Biochemist: How does a small protein grip an exposed strand, where water competes for every backbone hydrogen bond and aromatic side chains lie beside charged ones? That is the problem on this C2 domain-containing protein from Cyperoideae.

The target: MASCATTAFSYDSNTLEVTIISAEDLRQGRHHVGRGAFVTVQSGQSVASTASGIDDTHGYPLWNERLHINAPPHGGWIQVDVAKRRHGDATNSVHIASVKIPMSDFAYGPIGYKHFLSYRLRDQEGRSNGIVNLCVRRLGGNGEAQFNGEKYTMGYPVAPVGVGYSAYHKY

The starting minibinder: METIIVKHKGKEVEAEVERRSDGTIVVTLESEDGDKYTATQQNDIDRSPEEFALWVLEKLDSL

The predicted pose of the binder on its target:
């Protein structure tokens, strides 16, 4: 059954809703990060970023911002980077911390299932710097051909092999 | 796997807790509507399963 959606089929069109909720205990040097922190999420060539978060004093920015990116390739991960824009330079930023979150932590259960994730952020030297909190949902893209007799995965199926669709679509 | 009970907005909420061998905690919660939510906390985060479950419930209310 999975084979009915095989050959030349791609499931990279699945969309992830990544809600960037907050971070905790973020530091820039010896001090908690000030205002202006933002989060970038990347999956392959798909990238999305938050606006600057609300952070009145404490290295505890709050975003509650929904982002949409493509699901990573099979066996991949999403990368979450926290950065801060340099003062007076909207096009330049300083990296604060990051984490890679493996697809296995959110690629199970039915489409639309909320996966809350609380992950340690680390700086470029691998030292702990804060925690990021997020929620990942798989949304209506191609499901792989997991059995639709169960719960569905909502995938936009690529035209099945050997069906007139592929010829009709003139790829 | 163990079961914990936390109190959120005056209601008792039951959660299932799995502790992975690497120290990762996975909490499964069920809403009043029967929907299930899974939450994962990495091993070097110092927060009890109860605290983590309550945090998740709070975020569900705000999302």
């Amino acid at each position: 059954m999975a084979s009915c959606a095989t050959t030349a089929f791609s499931y990279d069109s699945n969309t992830l809703e990544v809600t960037i909720i907050s971070a905790e205990d973020l530091r820039q040097g010896r001090h908690h990060v000030g205002r202006g922190a933002f989060v970038t999420v990347q999956s392959g060539q798909s990238v999305a970023s938050t606006a600057s978060g609300i952070d009145d004093t404490h290295g505890y920015p709050l975003w509650n911002e929904r982002l949409h990116i493509n699901a990573p390739p099979h066996g991949g991960w999403i990368q979450v980077d926290v950065a801060k824009r340099r003062h007076g330079d909207a096009t330049n930023s300083v990296h604060i911390a990051s984490v890679k979150i493996p697809m296995s932590d959110f690629a199970y259960g039915p489409i639309g299932y909320k996966h809350f994730l609380s992950y340690r952020l680390r700086d470029q030297e691998g030292r702990s710097n804060g925690i990021v909190n997020l929620c990942v949902r798989r949304l209506g893209g191609n499901g792989e051909a997991q059995f639709n007799g169960e719960k569905y995965t909502m995938g936009y199926p690529v035209a099945p092999v050997g069906v007139g669709y592929s010829a009709y679509h003139k790829y | 796997m163990e079961t914990i009970i936390v109190k959120h907005k005056g209601k008792e909420v039951e959660a299932e807790v799995e502790r992975r061998s690497d120290g990762t905690i996975v909490v499964t919660l069920e809403s009043e509507d029967g929907d299930k939510y899974t939450a994962t906390q990495q091993n070097d985060i110092d927060r009890s399963p109860e605290e983590f479950a309550l945090w998740v419930l709070e975020k569900l209310d705000s999302l």

Structural biologist: The binder's fourth strand pairs with target Phe116 and Ser118, its helix covers the neighbouring surface, and loop residues Asp44 and Arg47 form salt bridges. All structures and outcomes here are computed predictions about the interface, not measurements. Each round mutates the baseline, the best binder so far.

Biochemist: What would you anticipate from Lys59→Arg?

Structural biologist: Essentially no predicted change. Both long side chains reach from the helix to target Ile21. The binder shifts and its Thr38 leaves target Tyr108, but Lys59 stays.

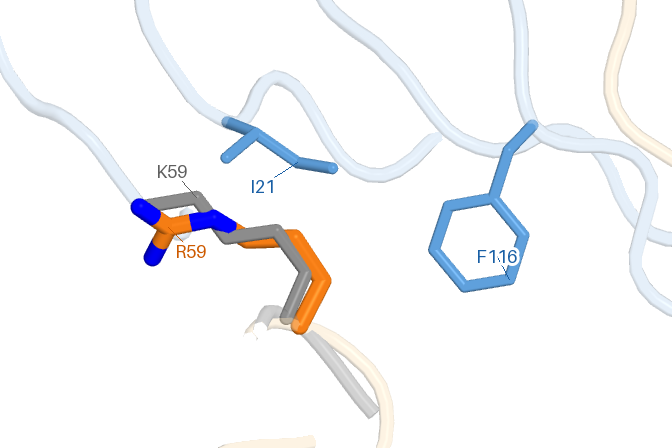
Lys59→Arg near target Ile21 and Phe116, with the old side chain gray, the new one orange and target residues blue. Throughout, dashed lines are the polar contacts of just the one model drawn; the text follows the consensus of the predictions, so the two can differ.

Biochemist: How would you describe the impact of Glu30→Arg?

Structural biologist: Negligible, most likely. Neither residue makes a lasting target contact from the third strand, which may be why reversing the charge matters so little.

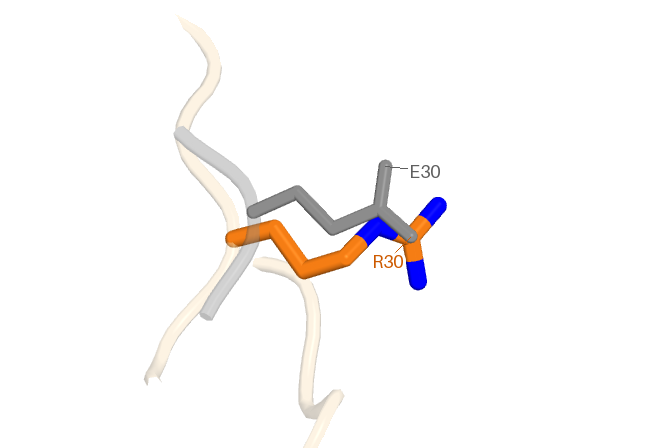
Glu30→Arg, with no target residue close enough to draw.

Biochemist: Is Arg20→Lys an upgrade?

Structural biologist: A predicted sideways move. The second strand loses its salt bridge to target Asp105, suggesting that this pair contributes little.

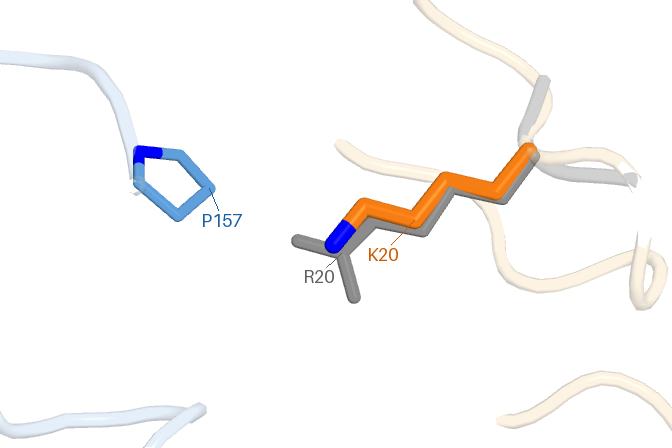
Arg20→Lys, shown with target Pro157.

Biochemist: Does Arg20→Leu with Tyr37→Arg improve or spoil binding?

Structural biologist: It seems to do neither in the prediction. The Asp105 bridge goes again, and position 37, on the pairing strand, trades packing against target Lys114 for a backbone hydrogen bond to target Tyr113. Gains and losses may cancel, and neither mutation is kept.

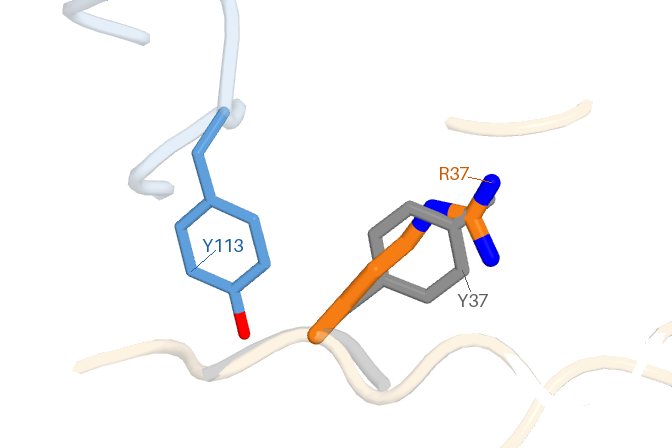
Tyr37→Arg beside target Tyr113.

Biochemist: What do you expect from Lys36→Arg?

Structural biologist: About the same predicted binding. This pairing-strand residue still rests against target Tyr113, though their backbone hydrogen bond is lost. The baseline stands.

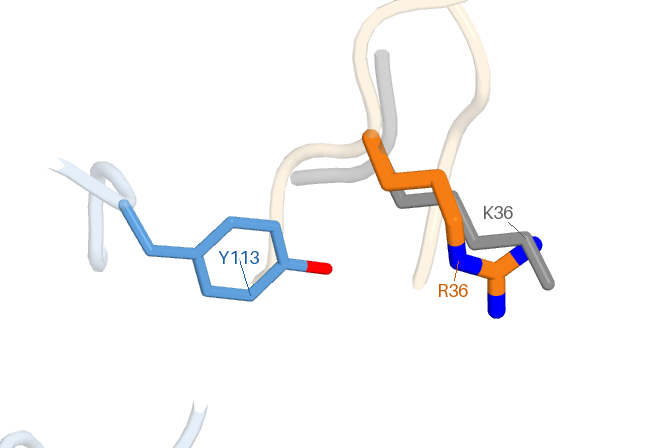
Lys36→Arg beside target Tyr113.

Biochemist: And the impact of Tyr37→Phe?

Structural biologist: Positive, most likely, so it enters the baseline. The ring keeps target Lys114 and adds Phe116, while binder Thr38 gains hydrogen bonds to target Tyr108 and His115. Without its hydroxyl, the ring may settle more easily against nonpolar atoms.

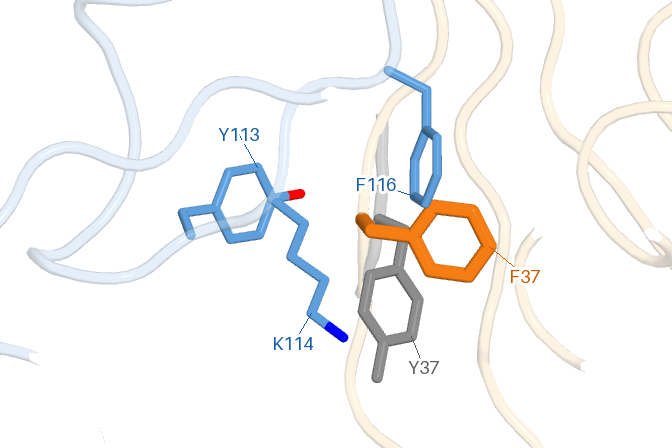
Tyr37→Phe with target Tyr113, Lys114 and Phe116.

Biochemist: Is Thr28→Tyr an upgrade?

Structural biologist: Yes, a large predicted one, and it is carried forward. Threonine on the third strand only grazes target Tyr113, and tyrosine has no consistent partner here. The binder repositions, but the contacts don't explain the gain.

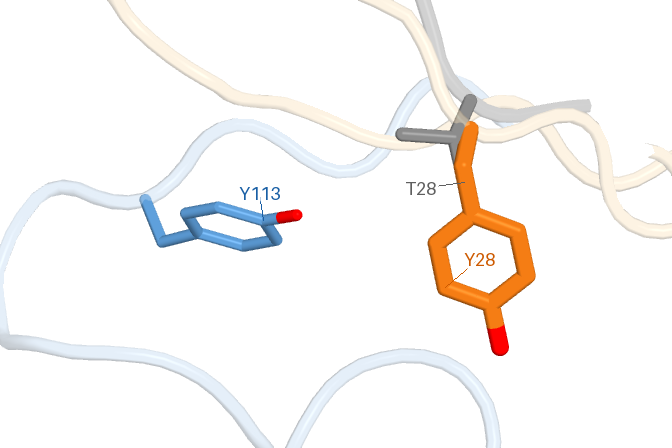
Thr28→Tyr near target Tyr113.

Biochemist: Does Lys36→Ile help or hurt?

Structural biologist: It is predicted to hurt badly. Both residues merely brush target Tyr113 in this round, but the binder moves and its Thr38 loses that ring. Since arginine is tolerated, the position may prefer a long, flexible, charged side chain.

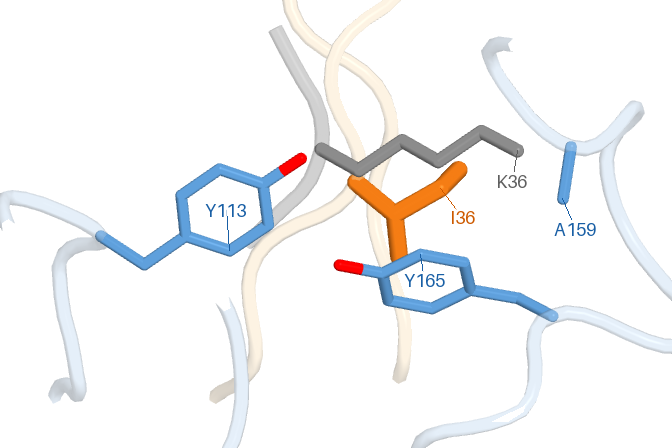
Lys36→Ile with target Tyr113, Ala159 and Tyr165.

Biochemist: What would you anticipate from Gln42→Pro?

Structural biologist: A steep predicted decline. Just past the pairing strand, glutamine hydrogen-bonds to the backbone of target Ser118 and Arg120. Proline packs against that stretch but makes neither bond. Its missing amide hydrogen and rigid ring probably disrupt the end of the pairing.

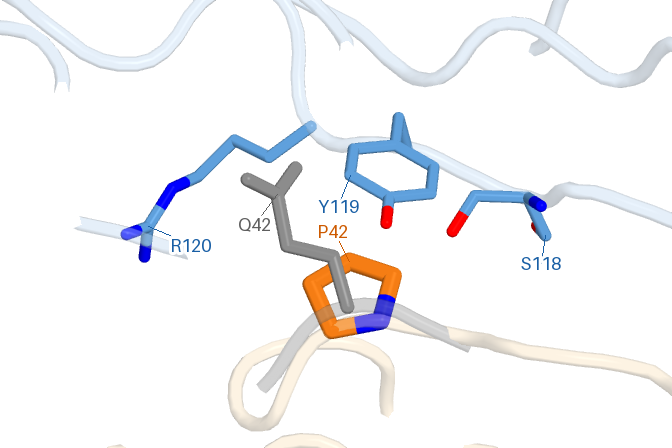
Gln42→Pro with target Ser118, Tyr119 and Arg120.

Biochemist: How about Ala39→Phe with Phe52→Tyr?

Structural biologist: Strongly negative, most likely. On the pairing strand, Phe39 presses against target Phe116, but the helix's Tyr52 draws back from target Ser118, and binder Thr38 loses target Tyr108 and His115. Added bulk may displace the strand, though neither mutation can be blamed alone.

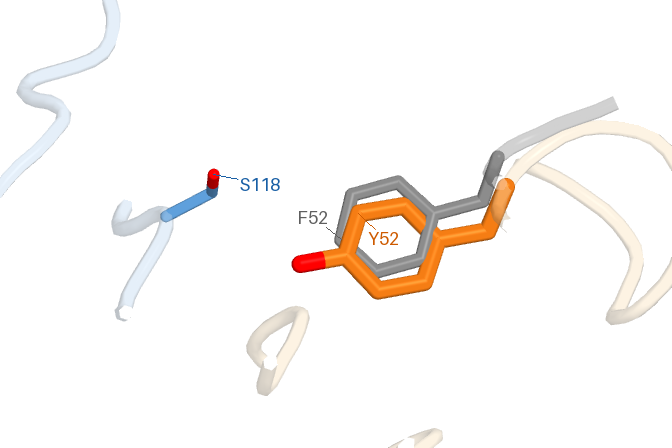
Phe52→Tyr near target Ser118.

Biochemist: Is the reversal, Phe37→Tyr, an upgrade now?

Structural biologist: No, a predicted downgrade. Either ring touches target Lys114 and Phe116, so the hydroxyl itself may be the cost, perhaps because it must shed water. Phenylalanine stays.

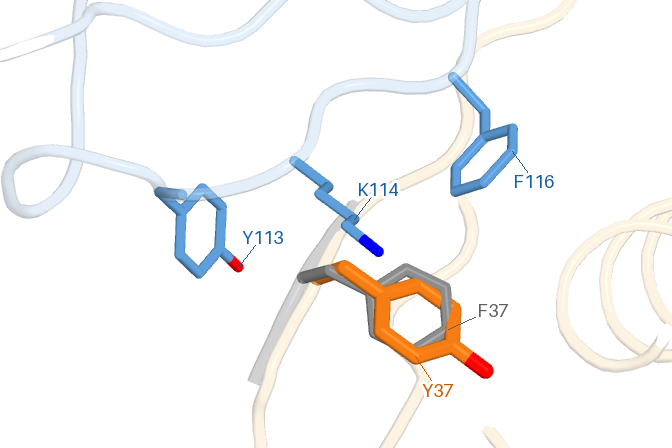
Phe37→Tyr with target Tyr113, Lys114 and Phe116.

Biochemist: Does Phe37→Asp with Ala39→Leu improve or spoil things?

Structural biologist: It spoils predicted binding severely. Aspartate loses target Lys114 despite their opposite charges, and leucine, like alanine, hardly reaches target Phe116. A carboxylate beside that ring could be costly, as could crowding at 39.

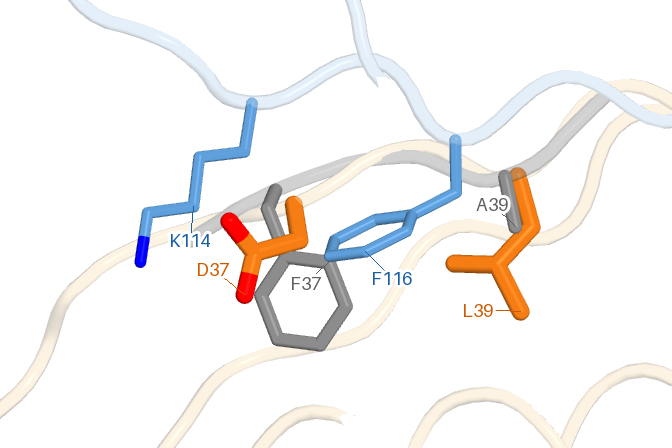
Phe37→Asp and Ala39→Leu with target Lys114 and Phe116.

Biochemist: What do you expect from Gln42→Asp?

Structural biologist: A predicted improvement, which joins the baseline. Aspartate keeps the hydrogen bonds to target Ser118 and Arg120 and the packing on Tyr119. Its charge may suit the target's Arg120 and Arg122, although no new salt bridge appears.

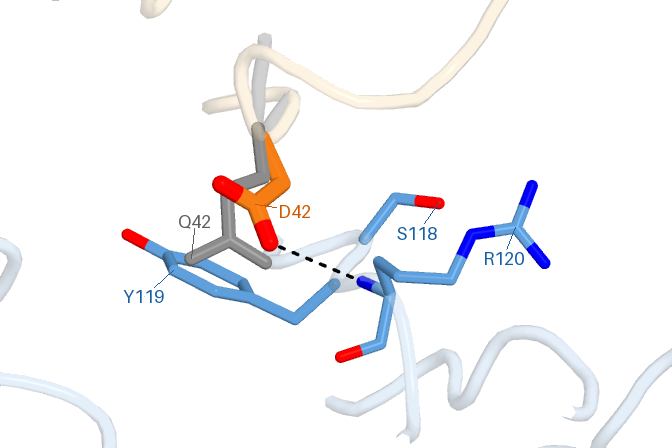
Gln42→Asp with target Ser118, Tyr119 and Arg120.

Biochemist: How would you describe Thr40→Val?

Structural biologist: Negative, most likely. Valine preserves the strand pairing with target Phe116 and Ser118 and even adds packing on Leu117 and Tyr119, so the contacts don't account for it. The two side chains are similar in shape, suggesting that threonine's hydroxyl is useful.

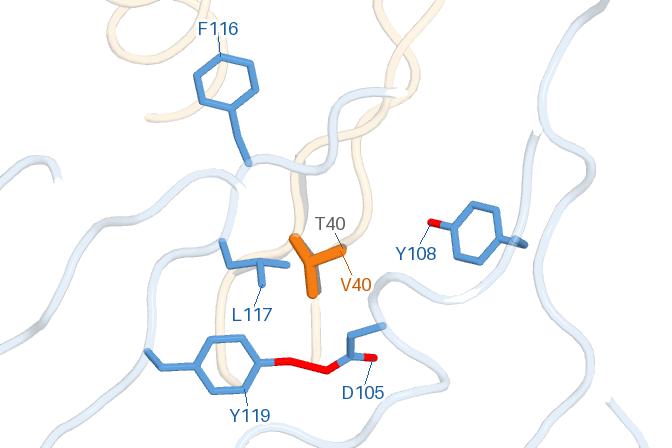
Thr40→Val with target Asp105, Tyr108, Phe116, Leu117 and Tyr119.

Biochemist: Is Thr38→Ser with Leu60→Gln an upgrade?

Structural biologist: Yes, by prediction, and both are kept. Serine retains the backbone pairing and the hydrogen bond to target Tyr108, giving up the one to His115. On the helix, leucine skims target Lys114, whereas glutamine lies against Phe116. Either mutation could be responsible.

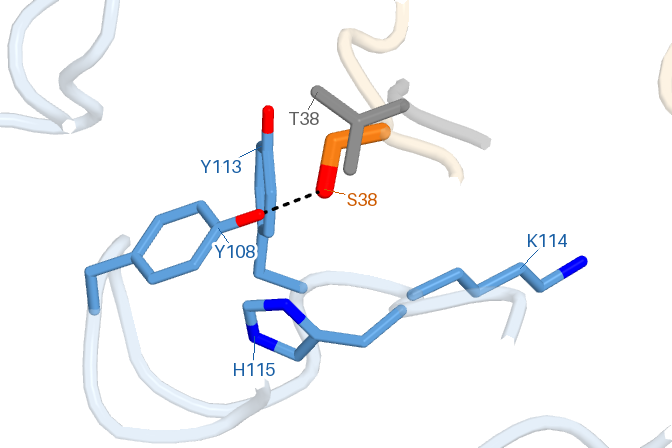
Thr38→Ser with target Tyr108, Tyr113, Lys114 and His115.

Biochemist: Does Glu30→Arg help or hurt on this baseline?

Structural biologist: Neither, in the prediction. The position still has no regular partner on the target, and glutamate remains.

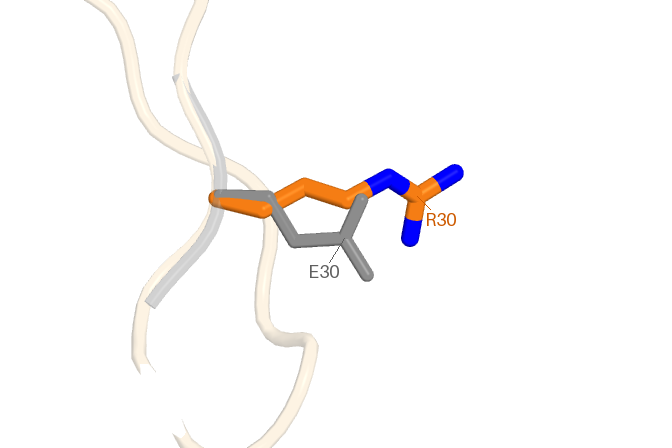
Glu30→Arg, again with no target residue within drawing range.

Biochemist: What would you anticipate from Phe37→Ala with Lys59→Ile?

Structural biologist: A predicted decline. Alanine still touches target Lys114 and Phe116 and gains a backbone hydrogen bond to Tyr113, while isoleucine reaches both target Ile21 and Phe116. A methyl group covers much less surface than a ring, a plausible cause, but this round cannot separate the mutations.

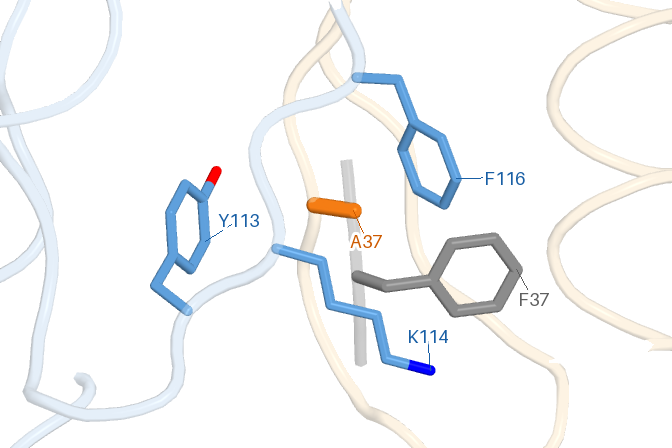
Phe37→Ala with target Tyr113, Lys114 and Phe116.

Biochemist: And the impact of Lys59→Gln?

Structural biologist: Negligible, most likely. Glutamine keeps target Ile21 and adds Phe116, and binder Leu63 reaches target Cys135. The positive charge seems dispensable, but the baseline is unchanged.

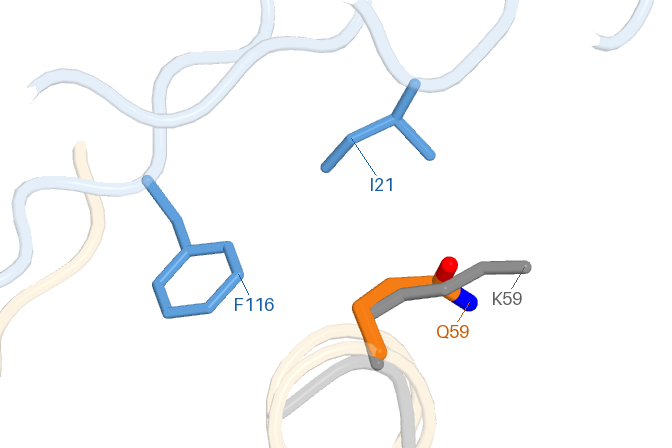
Lys59→Gln with target Ile21 and Phe116.

Biochemist: Which design comes out best overall?

Structural biologist: The one carrying Thr28→Tyr, Tyr37→Phe, Thr38→Ser, Gln42→Asp and Leu60→Gln. It is predicted to bind far better than the start, with a confidently modelled interface in which Tyr28 now packs against target Tyr108.

Its sequence: METIIVKHKGKEVEAEVERRSDGTIVVYLESEDGDKFSATQDNDIDRSPEEFALWVLEKQDSL

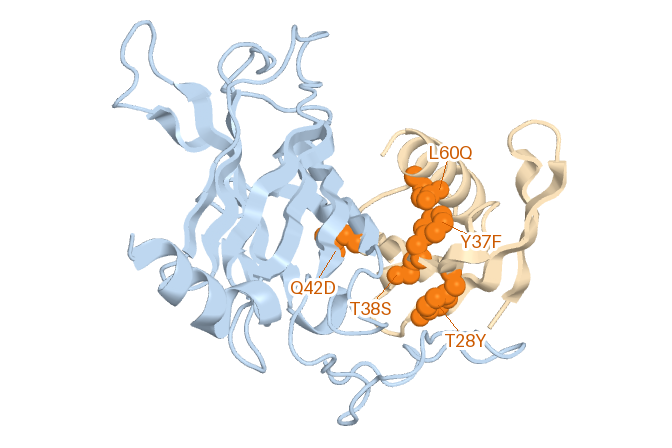
The final complex, with the target pale blue, the binder pale orange and the side chains that differ from the start as orange spheres.

Biochemist: So what does this target want from a binder?

Structural biologist: The predictions favor backbone pairing from binder positions 38, 40 and 42 to target Lys114, Phe116 and Ser118, with small hydroxyl side chains at 38 and 40 and aspartate at 42. They favor tyrosine at 28, lysine or arginine at 36, and phenylalanine at 37, which shares target Phe116 with binder Val56, Gln60 and Leu63. Binder Asp44 pairs with target Arg120 and Arg122, Arg47 with Glu24, and Ile45 packs by Tyr119 and Ile131, though no round tests those positions. Positions 20, 30 and 59 look tolerant.

The predictions argue against proline at 42, isoleucine at 36, valine at 40 and giving up Phe37. Bulk at 39 also looks risky, although it only appears alongside other mutations.